Client: A phenylalanine lies among the strands of the binding site on my target, a PaaI family thioesterase from a Betaproteobacteria bacterium.

The target sequence: MLVSDRPSGFDIAIPFVEHSGIRLLETHRDKVVTELSLAAHHMNSAGYAHGGAVMTLLDVTMAIAGRMVARDPGPEDTVMATIEMKTSFMQGARGRLLCTGACIHQTRALAFCEAEIRDESGALIARASGTFRFMSRRRSPSDG

My starting minibinder: GRKIKEYTLEEVAIFRDYTGDIKVVIRNEVLVREYDEYGEPEEYYDDDSAVLTFAPDTSLEELKEIAFEKAKENLPDISREEFEKKVIVK

Predicted structure:
Amino acid sequence: MLVSDRPSGFDIAIPFVEHSGIRLLETHRDKVVTELSLAAHHMNSAGYAHGGAVMTLLDVTMAIAGRMVARDPGPEDTVMATIEMKTSFMQGARGRLLCTGACIHQTRALAFCEAEIRDESGALIARASGTFRFMSRRRSPSDG
Amino acid sequence: GRKIKEYTLEEVAIFRDYTGDIKVVIRNEVLVREYDEYGEPEEYYDDDSAVLTFAPDTSLEELKEIAFEKAKENLPDISREEFEKKVIVK
Repeated sequence: MLVSDRPSGFDIAIPFVEHSGIRLLETHRDKVVTELSLAAHHMNSAGYAHGGAVMTLLDVTMAIAGRMVARDPGPEDTVMATIEMKTSFMQGARGRLLCTGACIHQTRALAFCEAEIRDESGALIARASGTFRFMSRRRSPSDG
Repeated sequence: GRKIKEYTLEEVAIFRDYTGDIKVVIRNEVLVREYDEYGEPEEYYDDDSAVLTFAPDTSLEELKEIAFEKAKENLPDISREEFEKKVIVK
């Protein structure tokens, strides 16, 4: 399980993600759930979530989904690097967003993931697919 | 040291993303043989994958033909029959 007692729920401190307000809610081998409650700094000039905020939520969720399928080493010793992603924006977003992601195929080096965002009403906000590279997580020995 | 690579086709995975685009992932197992400064060999296994993307309306026959030609870049002697045995449509 990659969910931790941190307020963000992430097992690793990721400054950009923590600043964004993204929270990790659930991790399973076949599903990852994250959340973002949109605030003023996420908005574009029209009063909807900036596309960058939407893409960040999708990217982070897919990366965690890729971590969940990692083998030798497993998820706790793996991080993901984004190679590419494709995003489709269905409609503007406000309020609380939930993102669900999963890895749909993997090789030894790569994870192919998908994710979707829905708002509180269940409306589809956006979808993405992406390719991610497994990377070894290097733990600092000074932190013991 | 000198490095020699021997390829074995492990899997050709065919699947669609949510837009309908087709991914074909050709996964090879690679036996790597490296020789040290004294000429002694060391062997280990690695993976090598090629990723192809096709438009949603690409026929299975067409994408397999292109994938087969791609697979032959590392496996020039592989037969069509051997290639087909490794194809998995997800």

Consultant: That is target F112, which meets binder F15, V25 and V51. Nearby, binder Y18 nestles against the target's strands, while binder D17, T19 and D21 surround target K86. The structures and binding effects I describe are plausible, but they are computed, not measured.

Client: Call residues the binder's unless we say target. For the first round, is R16->A beneficial, detrimental or neutral?

Consultant: Neutral, by prediction. This strand arginine only grazes target E114, so alanine apparently gives up little. The parent sequence, our best design so far, stays unchanged.

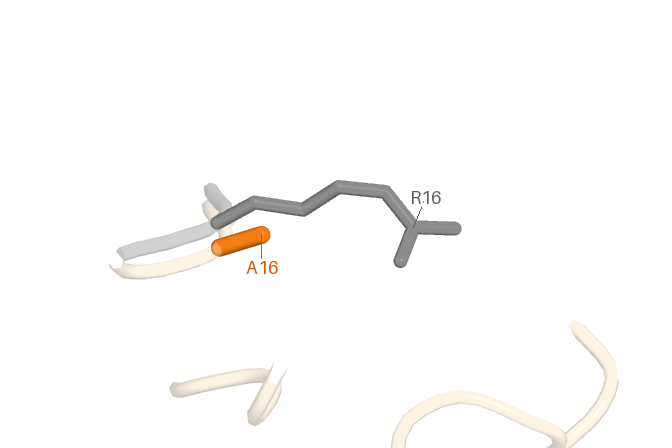
R16->A, with the old side chain gray and the new one orange; target residues, blue in close-ups, are too distant to appear. Each close-up shows one of several predicted models, with close polar atoms joined by dashes; the text counts only contacts that most of the models share.

Client: Is T19->S with S49->T likely to strengthen binding?

Consultant: No, probably neutral, so neither is kept. Target K86 loses its hydrogen bond from loop position 19 and its salt bridge with D17, and Y18 loses its bonds to target S88. New contacts, D17 with target S129 and A13 with target H105, may compensate. Position 49 still just brushes target T107.

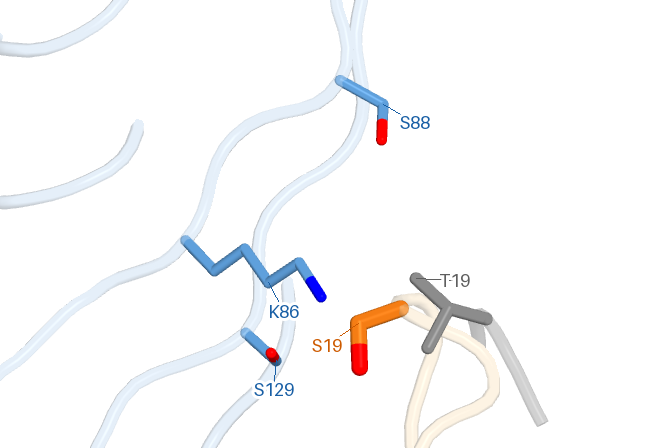
T19->S with target K86, S88 and S129.

Client: Pick the word for binding with F15->R and D17->E: stronger or weaker?

Consultant: Weaker, as modelled, with no reliable placement of the binder. In the parent sequence's first strand, F15 rests against target I104, H105 and F112, and D17 pairs with target K86. Either burying a charge or lengthening the acid could be responsible.

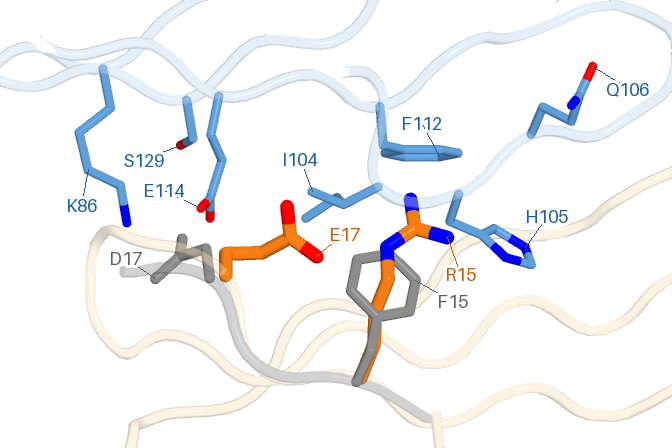
F15->R and D17->E overlaid on the earlier pose, near target K86, I104, H105 and F112.

Client: Would the binder bind better or worse after T19->D and V25->F?

Consultant: Worse, the prediction suggests, and its position becomes uncertain. T19 hydrogen-bonds to target K86, while V25, in the second strand, fits against target H105 and F112. A phenyl ring may crowd that spot, but the edits cannot be judged separately.

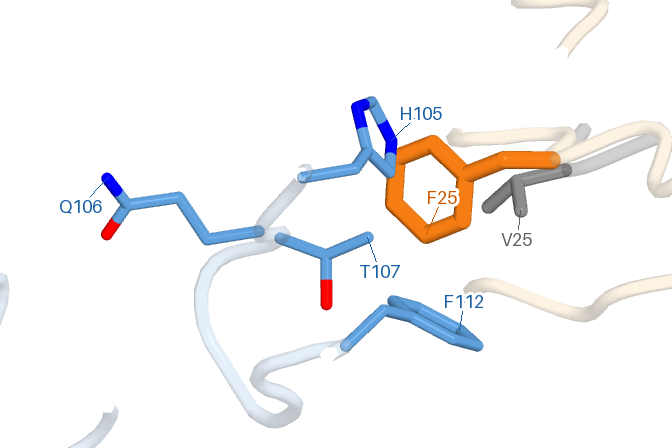
V25->F overlaid on the earlier pose, near target H105, T107 and F112.

Client: Does I66->K represent an improvement in binding?

Consultant: Yes, a predicted improvement, and it enters the parent sequence. Neither residue at this helix position keeps contact with the target, so the interface does not explain the gain.

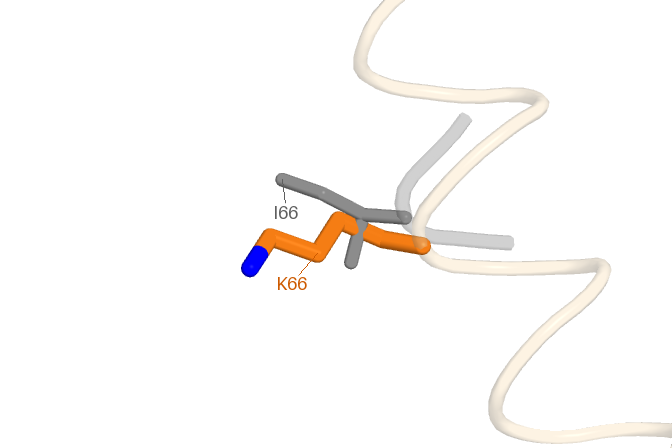
I66->K, with no target residue near enough to show.

Client: What's the verdict on E6->K with R16->A?

Consultant: Unfavourable, with weaker computed binding. Both lie in the first strand, where position 6 makes no lasting contact and position 16 only skims the target before and after. The contacts offer no clear cause.

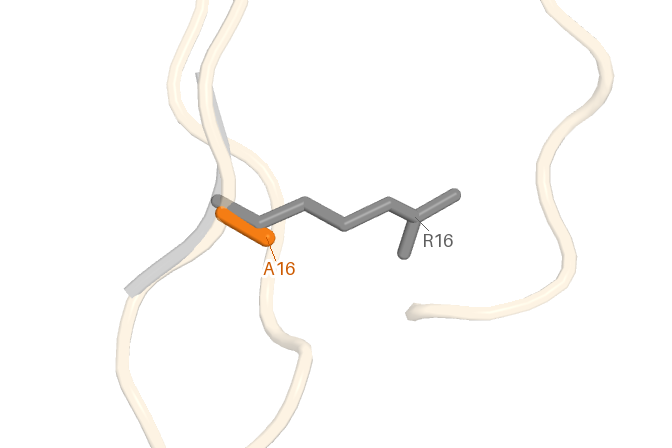
R16->A, with no target residue within drawing range.

Client: Choose one label for R27->S, D36->N and S49->A together: beneficial, detrimental or neutral.

Consultant: Beneficial, as predicted, and all three carry forward. In the third strand, A49 settles against target L110, whereas serine only brushed target T107. S27 eases away from that threonine, position 36 stays out of contact, and E10 gains a salt bridge with target R108. A methyl group plausibly suits the nonpolar leucine, though no single edit can claim the credit.

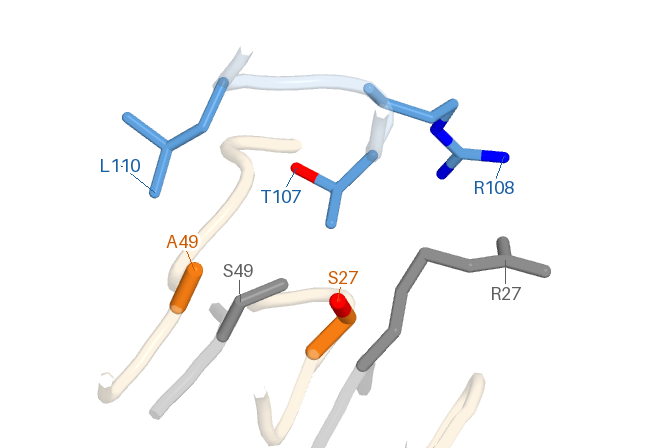
R27->S and S49->A with target T107, R108 and L110.

Client: Are E11->D, A13->R and A49->L likely to strengthen binding?

Consultant: No, they are predicted to weaken it greatly, leaving no dependable pose. In the parent sequence, E11 hydrogen-bonds to target H105, A13 lies against that histidine, and A49 meets target L110. The shorter acid might not reach, or either bulky replacement might not fit.

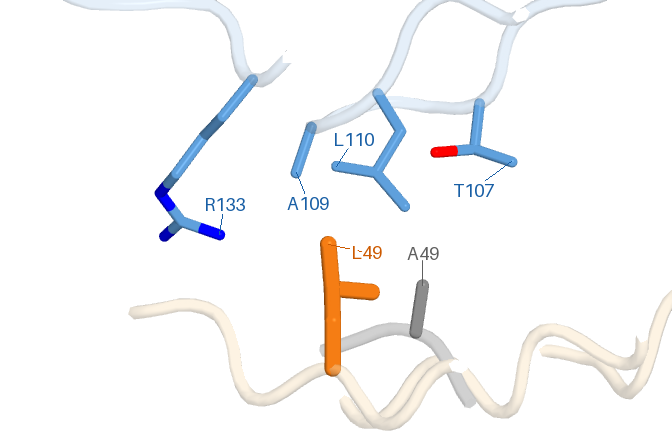
A49->L with target T107, A109, L110 and R133.

Client: Stronger or weaker for K90->L?

Consultant: Much weaker, by prediction. The terminal lysine hydrogen-bonds to target H105, which a leucine side chain cannot do. Leucine instead meets target T107 and F112 in a different binding arrangement, suggesting that lysine helps orient the binder.

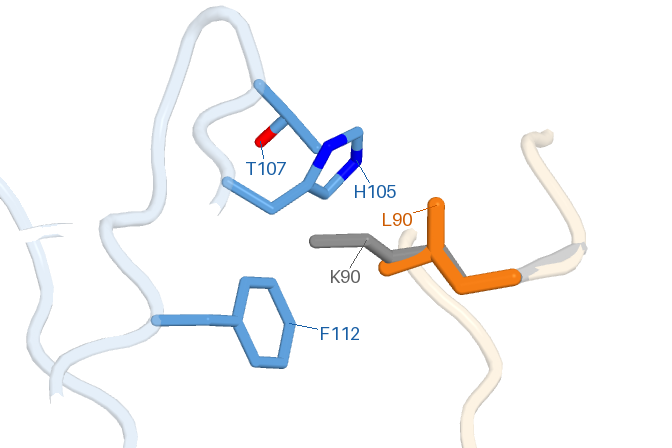
K90->L with target H105, T107 and F112, the old binder overlaid on the new pose.

Client: Would it bind better or worse after F15->Y, Y18->F and K90->H?

Consultant: Far worse, as computed, and no convincing complex emerges. These edits add a hydroxyl at the patch around target F112, remove one from the tyrosine that bonds to target S88 and R127, and change a partner of target H105. Any of them could contribute.

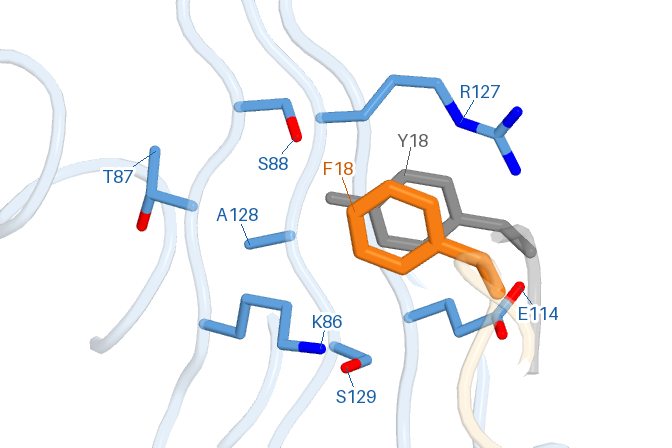
Y18->F with target S88, E114, R127, A128 and S129.

Client: Do F15->Q, D17->W and Y18->F amount to an improvement?

Consultant: No, a large predicted regression, without a trustworthy pose. The variant gives up the ring against target F112, the acid paired with target K86 and the tyrosine hydroxyl. This round cannot apportion the damage.

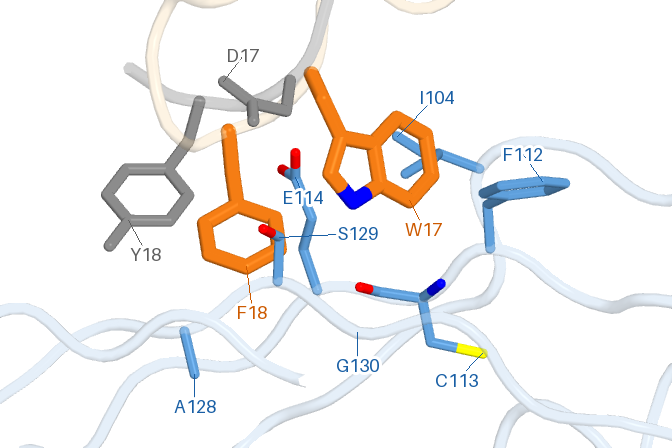
Y18->F and D17->W overlaid on the earlier pose, near target I104, F112, E114 and S129.

Client: What's the verdict on Y18->Q alone?

Consultant: Very unfavourable, with much weaker modelled binding. From its loop, Y18 contacts target S88, E114 and R127 through S129, hydrogen-bonding to the target's S88 side chain and S88 and R127 backbones. Glutamine finds backbone bonds to target A115 and A128 but packs less widely, and D17 and T19 lose their bonds to target K86. The tyrosine probably braces the whole loop.

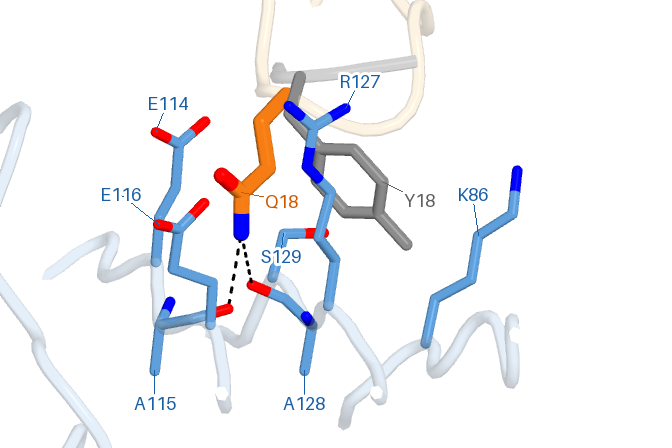
Y18->Q with target K86, E114, A115, R127 and A128.

Client: Which label fits E29->L: beneficial, detrimental or neutral?

Consultant: Neutral in the prediction, so E29 stays. This second-strand position trades a salt bridge with target R108 for packing against the same arginine, apparently an even exchange.

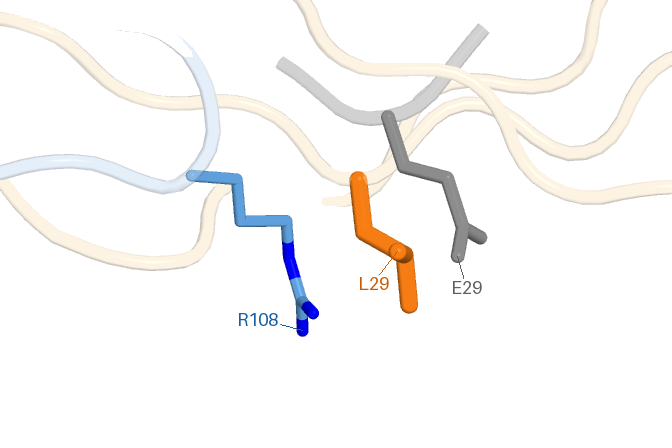
E29->L with target R108.

Client: Is E6->K with E43->L likely to strengthen binding?

Consultant: Yes, that is expected, and both join the parent sequence. K6 still has no lasting contact, L43 in the third strand lightly touches target P141, and K90 gains a hydrogen bond to the backbone of target I104. That bond may help, but neither edit is isolated, and E6->K also appears in an earlier losing pair.

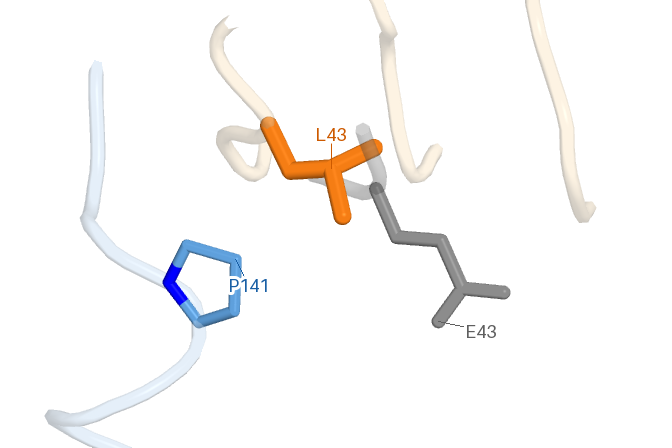
E43->L with target P141.

Client: Pick the word for D46->Q with K90->R: stronger or weaker?

Consultant: Weaker, as modelled. Arginine keeps the contacts with target H105 but loses the bond to target I104, and E11 loses its bond to the histidine. Position 46 also gives up faint contacts with target R137 and R139, so either edit may matter.

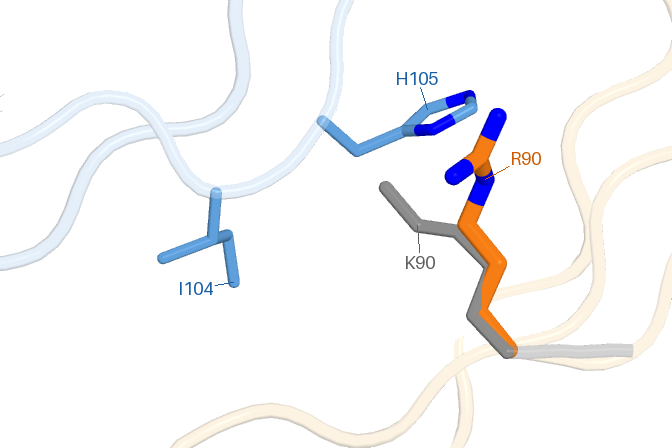
K90->R with target I104 and H105.

Client: Would binding be better or worse after E29->Q?

Consultant: Worse, by prediction. In the current parent sequence, E29 forms a salt bridge with target R139. Uncharged glutamine holds no steady contact, and the bond from E11 to target H105 also disappears. Unlike leucine earlier, glutamine seems to offer nothing in return for the charge.

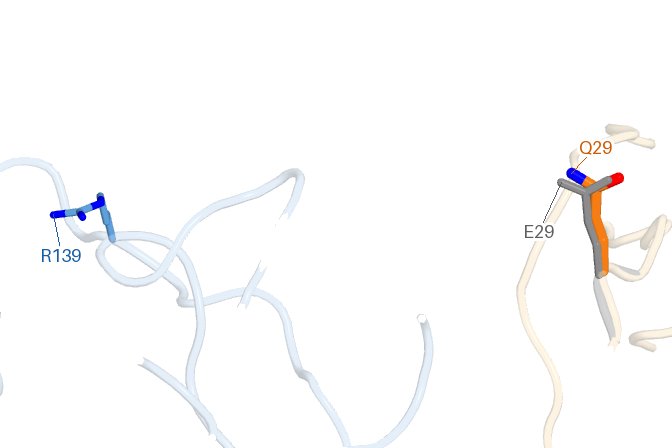
E29->Q with target R139.

Client: Does V51->L represent an improvement?

Consultant: No, a large computed regression. This third-strand position still meets target F112 and now reaches target T131, while D47 gains a backbone hydrogen bond to target R133. However, K90 loses its bond to target I104. The extra bulk may shift the binder's seating despite the added contacts.

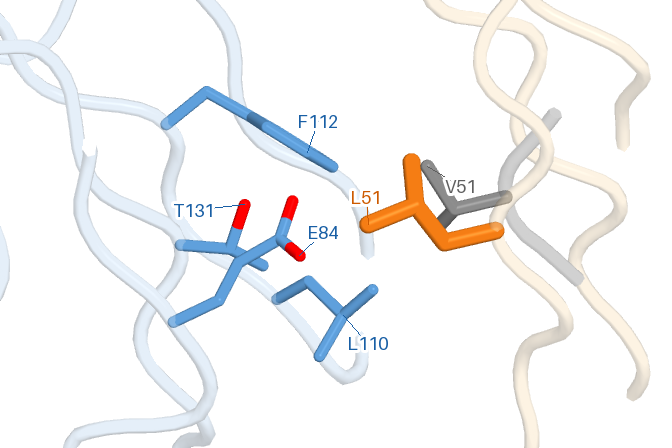
V51->L with target E84, L110, F112 and T131.

Client: What's the verdict on F15->Y alone?

Consultant: Strongly unfavourable, with far weaker predicted binding and no well-defined pose. Only a hydroxyl is added, so the space against target I104, H105 and F112 probably lacks the room or the polar partner it needs.

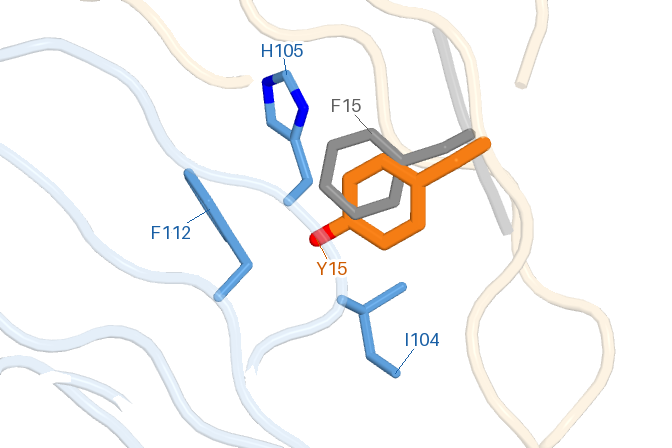
F15->Y with target I104, H105 and F112.

Client: Which design comes out best overall?

Consultant: The one carrying E6->K, R27->S, D36->N, E43->L, S49->A and I66->K. It is predicted to bind far better than the start, with a confidently modelled interface.

Its sequence: GRKIKKYTLEEVAIFRDYTGDIKVVISNEVLVREYNEYGEPELYYDDDAAVLTFAPDTSLEELKEKAFEKAKENLPDISREEFEKKVIVK

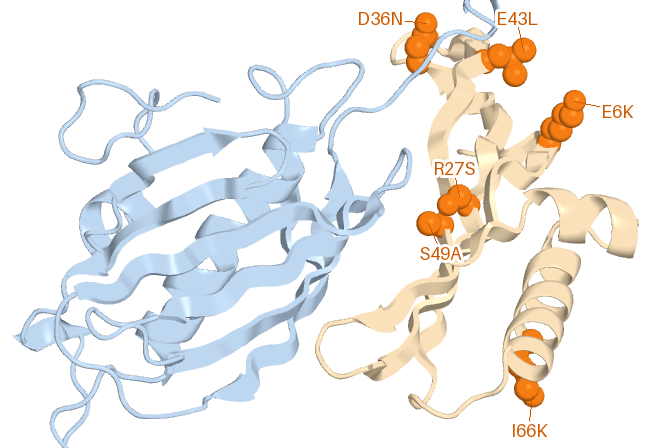
The final complex, with the target pale blue, the binder pale orange and side chains that differ from the start as orange spheres.

Client: What does this target want from a binder?

Consultant: The predictions favour phenylalanine at 15 against target I104, H105 and F112, tyrosine at 18 beside target S88 and R127, and lysine at 90 bonding to target I104 and H105. They also favour compact nonpolar residues, with V25 and V51 on target F112, A13 on target H105 and A49 on target L110, though only V51 is tested alone.

Around that core, the best model pairs opposite charges: D17 and D21 with target K86, K23 with target E84, E10 with target R108, E34 with target R138, and E29 and D47 with target R139. The predictions argue against adding a hydroxyl at 15, enlarging 51, replacing Y18 or K90, or removing the charge at 29 without a compensating contact.